The target was a bacterial nucleotidyltransferase domain-containing protein. The site on it spanned helices, strands and their connecting loops, where lysines and arginines bordered hydrophobic side chains. The binder was an antibody Fv, with heavy (HC) and light (LC) chains each numbered sequentially.

Target sequence: MVKTKTEIRSIIEDSIRYLRNKISISSAYLFGSYASGTAGAWSDIDLAVFSRDADKMKIEDKAKLASELRLRCHTEVELHIFPQRALKEARTTNFYGYILKTGKKVF

Starting binder: VH: QVQLVQSGAEVKKPGASVKVSCKASGYTFISNDIHWVRQAPGQGLEWMGEIDREIGLTNYNEKFKSRVTMTRDTSTSTVYMELSSLRSEDTAVYYCARPYILVGFGLWGQGTTVTVSS VL: DIQMTQSPSSLSASVGDRVTITCRASQGVDLFTAWYQQKPGKAPKLLIYSDDRLFTGVPSRFSGSGSGTDFTFTISSLQPEDIATYYCQQEYNNIPTFGQGTKLEIK

The two are predicted to dock like this:
């Protein structure tokens, strides 16, 4: 089911409050179909988090945190954890550039 | 408690530059963005731009882009806004502000009055 | 760029009155609205964030609502200390824009 604006707000706020107790957050963006207004009934909520801690985390640590967030929010939040330096590495041709150009800054 | 403390009032001549500081004091939090908003006498609020105080990335309002420079000093938790080629219409109170989650500035500096007169 | 138009630009009301201020965006916005109170010589103070959420310490007589391009701020029972200028704020493409303000006076 497509999430309402109010539901998205609550999910984003809960996500940020949870994550900031676990990792540093330099900035966060809502991107993908919910940011563009094209979300369907089965769309995930795409949340990008840029963190100083990302380079210290193994792939399994990132996956564990993403799973914990889904349990907390009771919904399909697709968490993407990127290093803080990625903010300077954004290009029109890479994923970071797509997120920064099309995403909504939420933190 | 976290506060944003700005430098004191400035009086400048047309054509000069002004550099206003904004220092976070108290417990430091991890939000990186500091925004600058000005208010001319009797007028509304006008966004000037933002700086990420850790990595130094800036985003300027096109109106000010040719004249504004924002910088930071991470060792003192201070950001700076410099406006060059001042004109009388740059007379305003200049605020720094920190965004809250989503939309809204939850924390504001006390403001810095800049007066530009001959 | 979007433009924000507040209505009215000024108003005068009695203690106890219900006060309503509106804010219209020149085009549809994807993010939320904030509302500020500003008293002479003071920095703006955040009252409402994310359309309808009360900021910390804000009395419950203040509320916000709205959808699409039309947003409303309400004081349910005007108090003497509510004399101030009120501003709305939105974002589009991560650029903040403020309404021109509404000056509120007590009769």
């Amino acid at each position: 089911m497509v999430k309402t604006k109010t539901e998205i707000r609550s999910i984003i706020e809960d996500s940020i409050r949870y994550l900031r107790n676990k990792i540093s957050i330099s900035s966060a963006y809502l991107f993908g179909s919910y940011a563009s207004g094209t979300a369907g009934a089965w769309s995930d909520i795409d949340l990008a988090v840029f963190s100083r801690d990302a380079d210290k985390m193994k792939i399994e640590d990132k996956a564990k945190l993403a799973s914990e967030l889904r349990l907390r929010c009771h919904t399909e939040v697709e968490l993407h954890i990127f290093p803080q330096r990625a903010l300077k590495e954004a290009r029109t041709t890479n994923f970071y550039g797509y997120i920064l150009k099309t995403g909504k800054k939420v933190f | 408690q976290v506060q944003l403390v700005q430098s004191g009032a400035e009086v400048k001549k047309p054509g000069a530059s002004v550099k206003v500081s904004c220092k976070a004091s108290g417990y430091t939090f991890i939000s990186n963005d500091i925004h600058w908003v000005r208010q001319a006498p009797g007028q509304g609020l006008e966004w000037m731009g933002e700086i990420d105080r850790e990595i130094g990335l800036t985003n300027y309002n096109e109106k000010f882009k040719s004249r504004v420079t924002m910088t930071r000093d991470t060792s003192t938790s201070t950001v700076y806004m410099e406006l060059s080629s001042l004109r009388s219409e740059d007379t305003a109170v200049y605020y720094c502000a920190r965004p809250y989650i989503l939309v809204g500035f939850g924390l504001w500096g006390q403001g810095t009055t800049v007066t530009v007169s001959s | 760029d979007i433009q924000m138009t507040q209505s009215p630009s000024s108003l005068s009301a009695s203690v106890g009155d219900r006060v309503t201020i509106t804010c219209r965006a020149s085009q549809g916005v994807d993010l939320f609205t904030a509302w500020y109170q500003q008293k002479p010589g003071k920095a703006p103070k955040l009252l409402i964030y994310s359309d309808d959420r009360l900021f910390t310490g804000v009395p419950s007589r203040f509320s916000g609502s709205g959808s699409g391009t039309d947003f409303t701020f309400t004081i349910s029972s005007l108090q003497p200390e509510d004399i101030a200028t009120y501003y709305c704020q939105q974002e589009y493409n991560n650029i903040p824009t403020f309404g021109q303000g509404t000056k509120l006076e007590i009769k």

All structures and effects here came from computer modeling, and none was measured. Each mutant was compared with the parent sequence, meaning the best design up to that point. Binder positions are marked HC or LC, and unmarked residues belong to the target.

The first mutant was HC I55V + LC L31F. HC Ile55 had packed against Gln84, Leu87 and Lys88, and LC Leu31 against Lys104. The predicted outcome was no real change in binding, so the parent sequence stayed. The valine kept the same neighbors but lost a backbone hydrogen bond to Lys88, while the phenylalanine added Val106 and a backbone bond to Lys5. Gains and losses may have canceled.

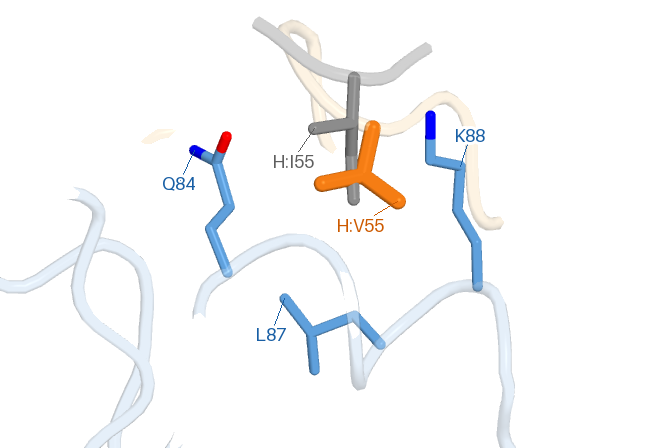
HC I55V beside Gln84, Leu87 and Lys88, with the old side chain gray, the new one orange and target residues blue. Each close-up shows one of several predicted models, with close polar atoms joined by dashes; the text follows the consensus of the predictions, so the two can differ.

HC I30F replaced a residue with no steady target contact. The model suggested that binding stayed about the same, and the change was dropped. The ring only grazed Phe107, probably too lightly to matter.

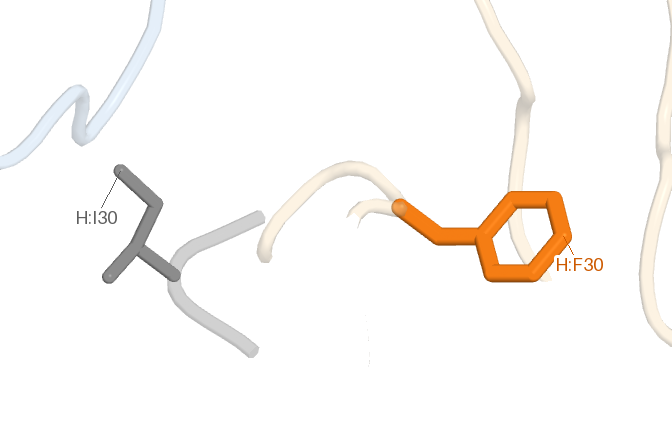
HC I30F, with the old binder laid onto the new pose and no target residue close enough to draw.

LC L31F + F32Y altered the leucine against Lys104 and the phenylalanine against Lys5 and Arg9. This improved predicted binding, and the mutant became the parent sequence. LC Phe31 repeated its earlier contacts, while LC Tyr32 kept the ring packing and added hydrogen bonds to the backbone of Lys5 and Arg9. Tyrosine can pack and bond at once, a plausible advantage here, though neither change was tested alone.

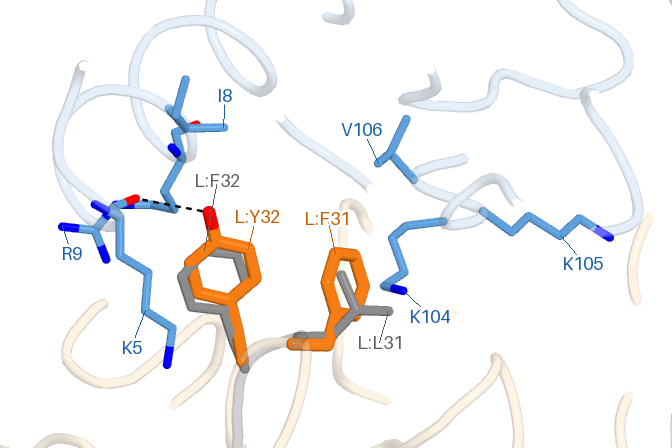
LC L31F + F32Y with Lys5, Ile8, Arg9, Lys104, Lys105 and Val106.

Next came HC L102N + LC D51I. HC Leu102 had nestled among Arg9, Ile12, Glu13 and Val106, with a backbone bond to Val106, and LC Asp51 had formed a salt bridge with Lys5. The effect was computed to be strongly unfavorable, and the pair was discarded. The asparagine engaged only Glu13, the isoleucine rested on Arg9, and HC Ile101 lost Glu13 and Ile16. Giving up both a hydrophobic anchor and a charge pair likely explained the drop.

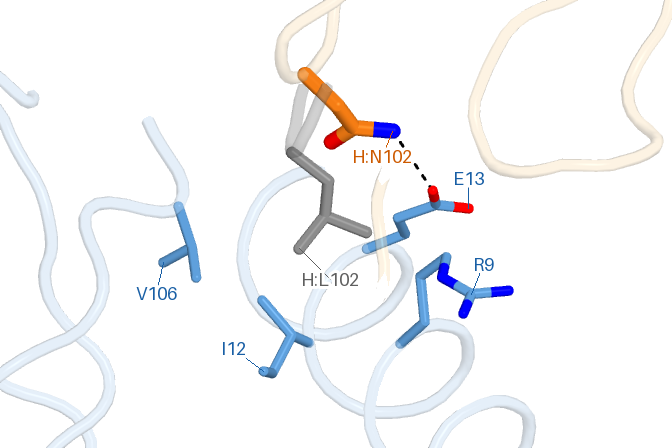
HC L102N with Arg9, Ile12, Glu13 and Val106.

LC S50G + N94H changed a serine that lay against Arg9 and an asparagine that hydrogen-bonded to the backbone of Gly103 and Lys105. The pair was predicted to reduce affinity sharply and was left behind. The model could not place the binder reliably, so contacts offered no explanation. Glycine may have loosened its loop, or histidine may have fitted poorly.

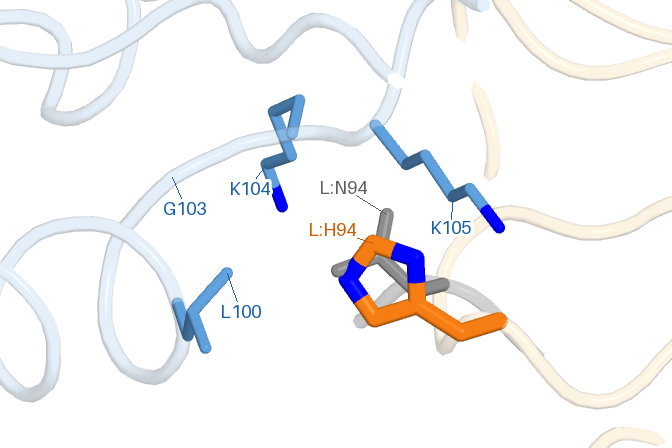
LC N94H with Leu100, Gly103, Lys104 and Lys105.

HC V103N swapped a valine that had no lasting contact with the target. The computed outcome was essentially no change, and the parent sequence stood. The asparagine found no partner either, which probably made polarity unimportant here.

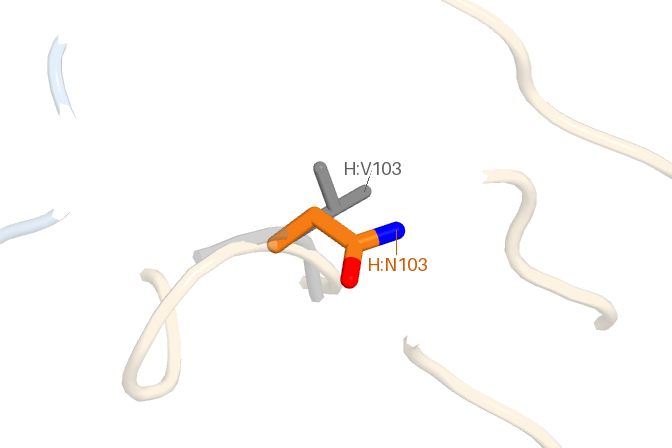
HC V103N, with no target residue near enough to show.

HC D33E + LC D51N involved aspartates that formed salt bridges with Lys105 and Lys5, respectively. The model suggested much looser binding, so neither was kept. No dependable binding arrangement emerged. Both swaps look mild, but one lengthens an acid and the other removes a charge, and either could have upset a salt bridge.

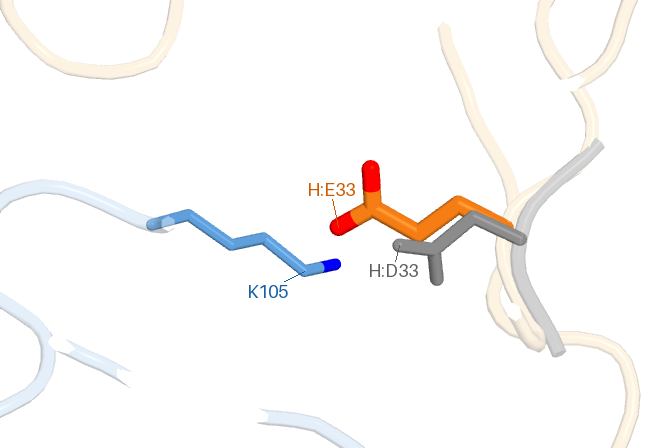
HC D33E near Lys105, with the mutant laid onto the earlier design's pose.

In HC E54F + LC N94Y, the original glutamate had paired with Arg52 and hydrogen-bonded to Gln84, while the asparagine had held the backbone of Gly103 and Lys105. Predicted binding fell steeply, and the mutant was set aside. The phenylalanine merely leaned on Arg52. The tyrosine packed on Lys104 and Lys105 and kept the Lys105 bond, but Gly103 was released and LC Asp30 lost its salt bridge to Lys104. Extra packing apparently could not replace these polar links.

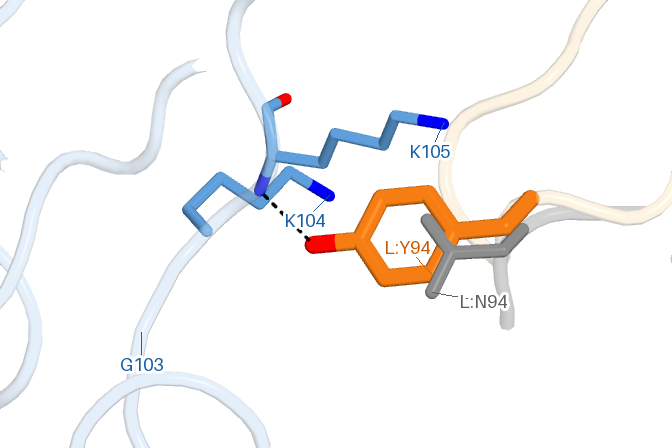
LC N94Y with Gly103, Lys104 and Lys105, the old binder laid onto the new pose.

HC D52H + L57Y replaced an aspartate that brushed Ser26 and Leu87 and a leucine that packed on Leu87. The modeled effect was roughly neutral, leaving the parent sequence in place. The histidine hydrogen-bonded to Ser26, including its backbone, but the tyrosine hardly reached Leu87 and HC Glu54 let go of Gln84. It looked like an even trade.

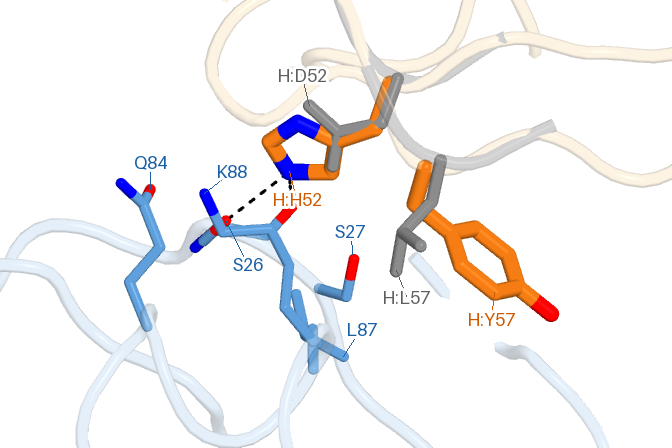
HC D52H + L57Y with Ser26, Ser27, Gln84, Leu87 and Lys88.

HC E54S + LC R53E changed the glutamate serving Arg52 and Gln84, along with an arginine that paired with Glu13 but sat beside the like-charged Arg9. The mutant was predicted to lower affinity and was not retained. LC Glu53 did pair with Arg9, and the serine kept Gln84. However, the salt bridges to Glu13, Arg52 and Lys104 vanished, probably outweighing the relief from repulsion.

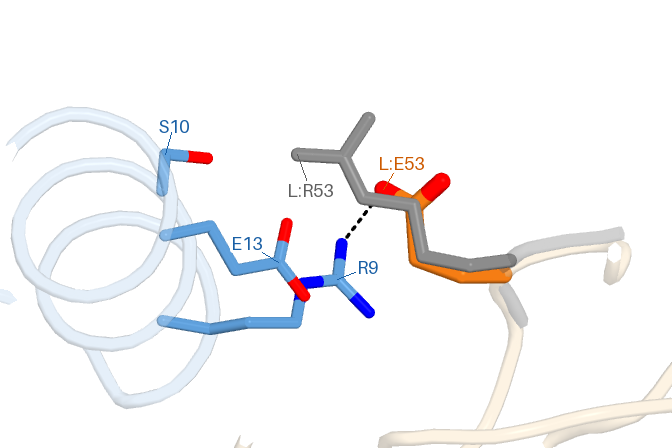
LC R53E with Arg9, Ser10 and Glu13.

LC Y49K changed a framework tyrosine that just skimmed Glu13 and Arg17. The predicted outcome was an improvement, making this the new parent sequence. The lysine made only faint contact with Glu13, and HC Ile101 lost Arg17, so the contacts did not readily explain the gain. Attraction to the negative Glu13 was a possible cause.

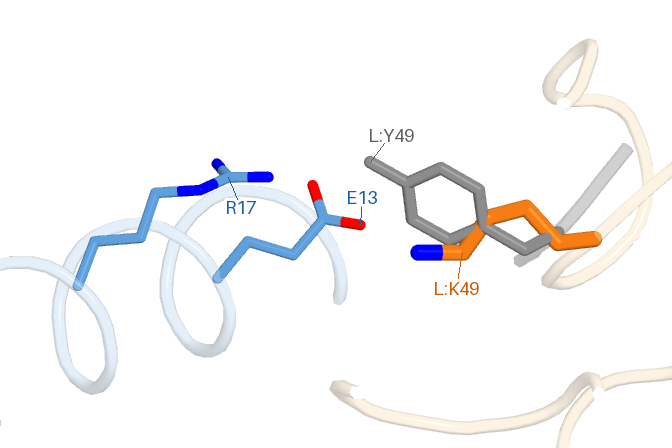
LC Y49K with Glu13 and Arg17.

HC I101L altered an isoleucine packed against Glu13, Ile16 and Phe107. The model indicated about equal binding, and the isoleucine stayed. Leucine touched the same residues, suggesting that this patch accepted either shape of a similarly sized hydrophobic group.

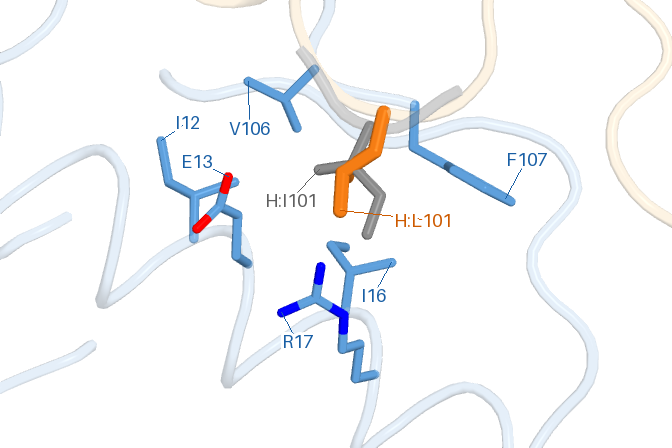
HC I101L with Ile12, Glu13, Ile16, Arg17, Val106 and Phe107.

HC I55F + LC Y32F changed the isoleucine on Gln84, Leu87 and Lys88 and the tyrosine bonded to the backbone of Lys5 and Arg9. This greatly reduced predicted binding, and both were dropped. HC Phe55 lost Leu87, while LC Phe32 abandoned Lys5 and Arg9 for Lys104 and Val106. The missing hydroxyl, the bulkier HC residue or both could have been responsible.

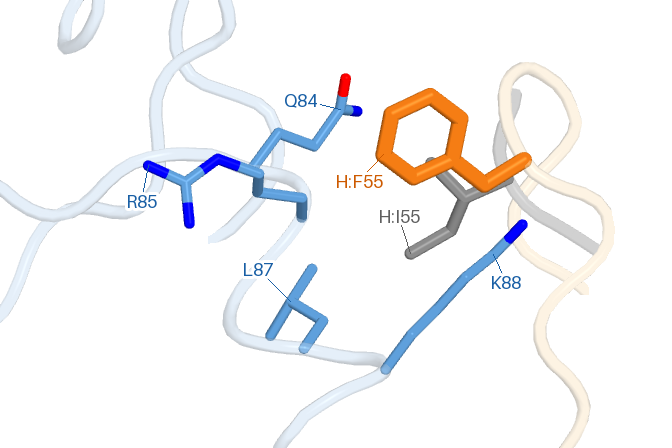
HC I55F with Gln84, Arg85, Leu87 and Lys88.

HC D52N + I55V revisited the aspartate at the edge of Ser26 and the isoleucine on Gln84, Leu87 and Lys88. The computed effect was favorable, and both entered the parent sequence. The valine preserved the packing, HC Asn52 bonded to the Ser26 backbone, and HC Asn32 gained bonds to the backbone of Ile25 and Ser26. Unlike aspartate, an amide can donate hydrogen bonds, which may have helped. Still, histidine had also bonded there without a net gain, and neither change was isolated.

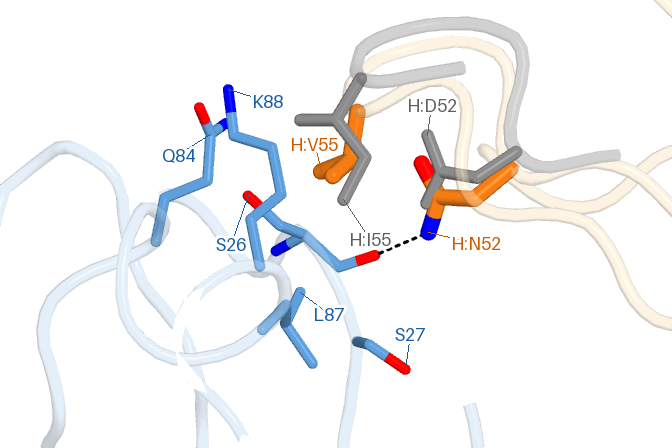
HC D52N + I55V with Ser26, Ser27, Gln84, Leu87 and Lys88.

LC D30E + D51Y replaced aspartates paired with Lys104 and Lys5, respectively. The mutant was modeled as affinity-reducing and was passed over. The glutamate shifted to pack on Lys5, the tyrosine scarcely met Thr6 and Arg9, and LC Phe31 and LC Tyr32 lost their bonds to Lys5. Losing both salt bridges was the likely cost.

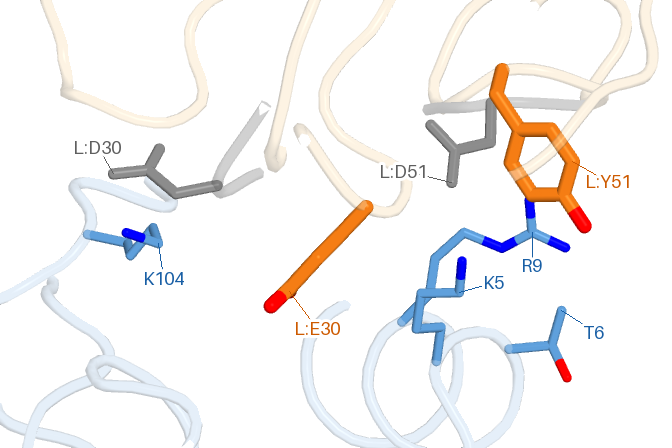
LC D30E + D51Y with Lys5, Thr6, Arg9 and Lys104.

HC N32P removed the asparagine bonded to the backbone of Ile25 and Ser26. The predicted outcome was little change, so the parent sequence remained. Proline simply packed on Ser26, implying that those hydrogen bonds were dispensable or that packing made up for them.

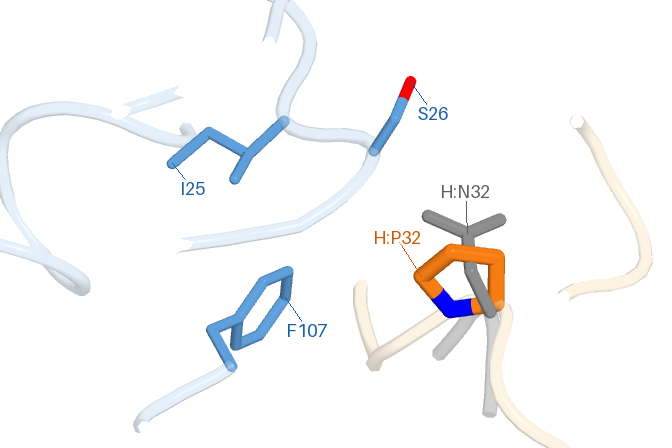
HC N32P with Ile25, Ser26 and Phe107.

The best design overall carried HC D52N + I55V and LC L31F + F32Y + Y49K. It was predicted to bind far better than the starting antibody, with a confidently modeled interface in which LC Lys49 formed a salt bridge with Glu13.

Final binder: VH: QVQLVQSGAEVKKPGASVKVSCKASGYTFISNDIHWVRQAPGQGLEWMGEINREVGLTNYNEKFKSRVTMTRDTSTSTVYMELSSLRSEDTAVYYCARPYILVGFGLWGQGTTVTVSS VL: DIQMTQSPSSLSASVGDRVTITCRASQGVDFYTAWYQQKPGKAPKLLIKSDDRLFTGVPSRFSGSGSGTDFTFTISSLQPEDIATYYCQQEYNNIPTFGQGTKLEIK

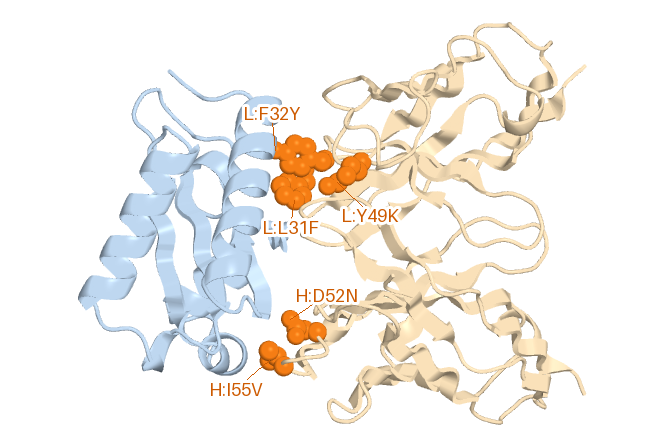
The whole final complex, with the target pale blue, the binder pale orange and side chains that differ from the start as orange spheres.

For this target, the predictions favored hydrophobic anchors surrounded by matched charges. Aliphatic side chains suited HC 101 against Ile16 and Phe107, HC 102 against Ile12 and Val106, and HC 55 against Leu87. Acids belonged at HC 33 and HC 50 for Lys105, HC 54 for Arg52, LC 30 for Lys104, LC 51 for Lys5 and LC 52 for Arg9, while basic residues at LC 49 and LC 53 answered Glu13. Exposed target backbone was best served by tyrosine at LC 32, next to phenylalanine at LC 31, and by asparagines at HC 52 and LC 94.

The predictions argued against neutralizing or lengthening the paired acids, making HC 102 polar, or putting rings at HC 54, HC 55 or LC 94. Those warnings all came from paired changes, so the blame on any single position remained uncertain.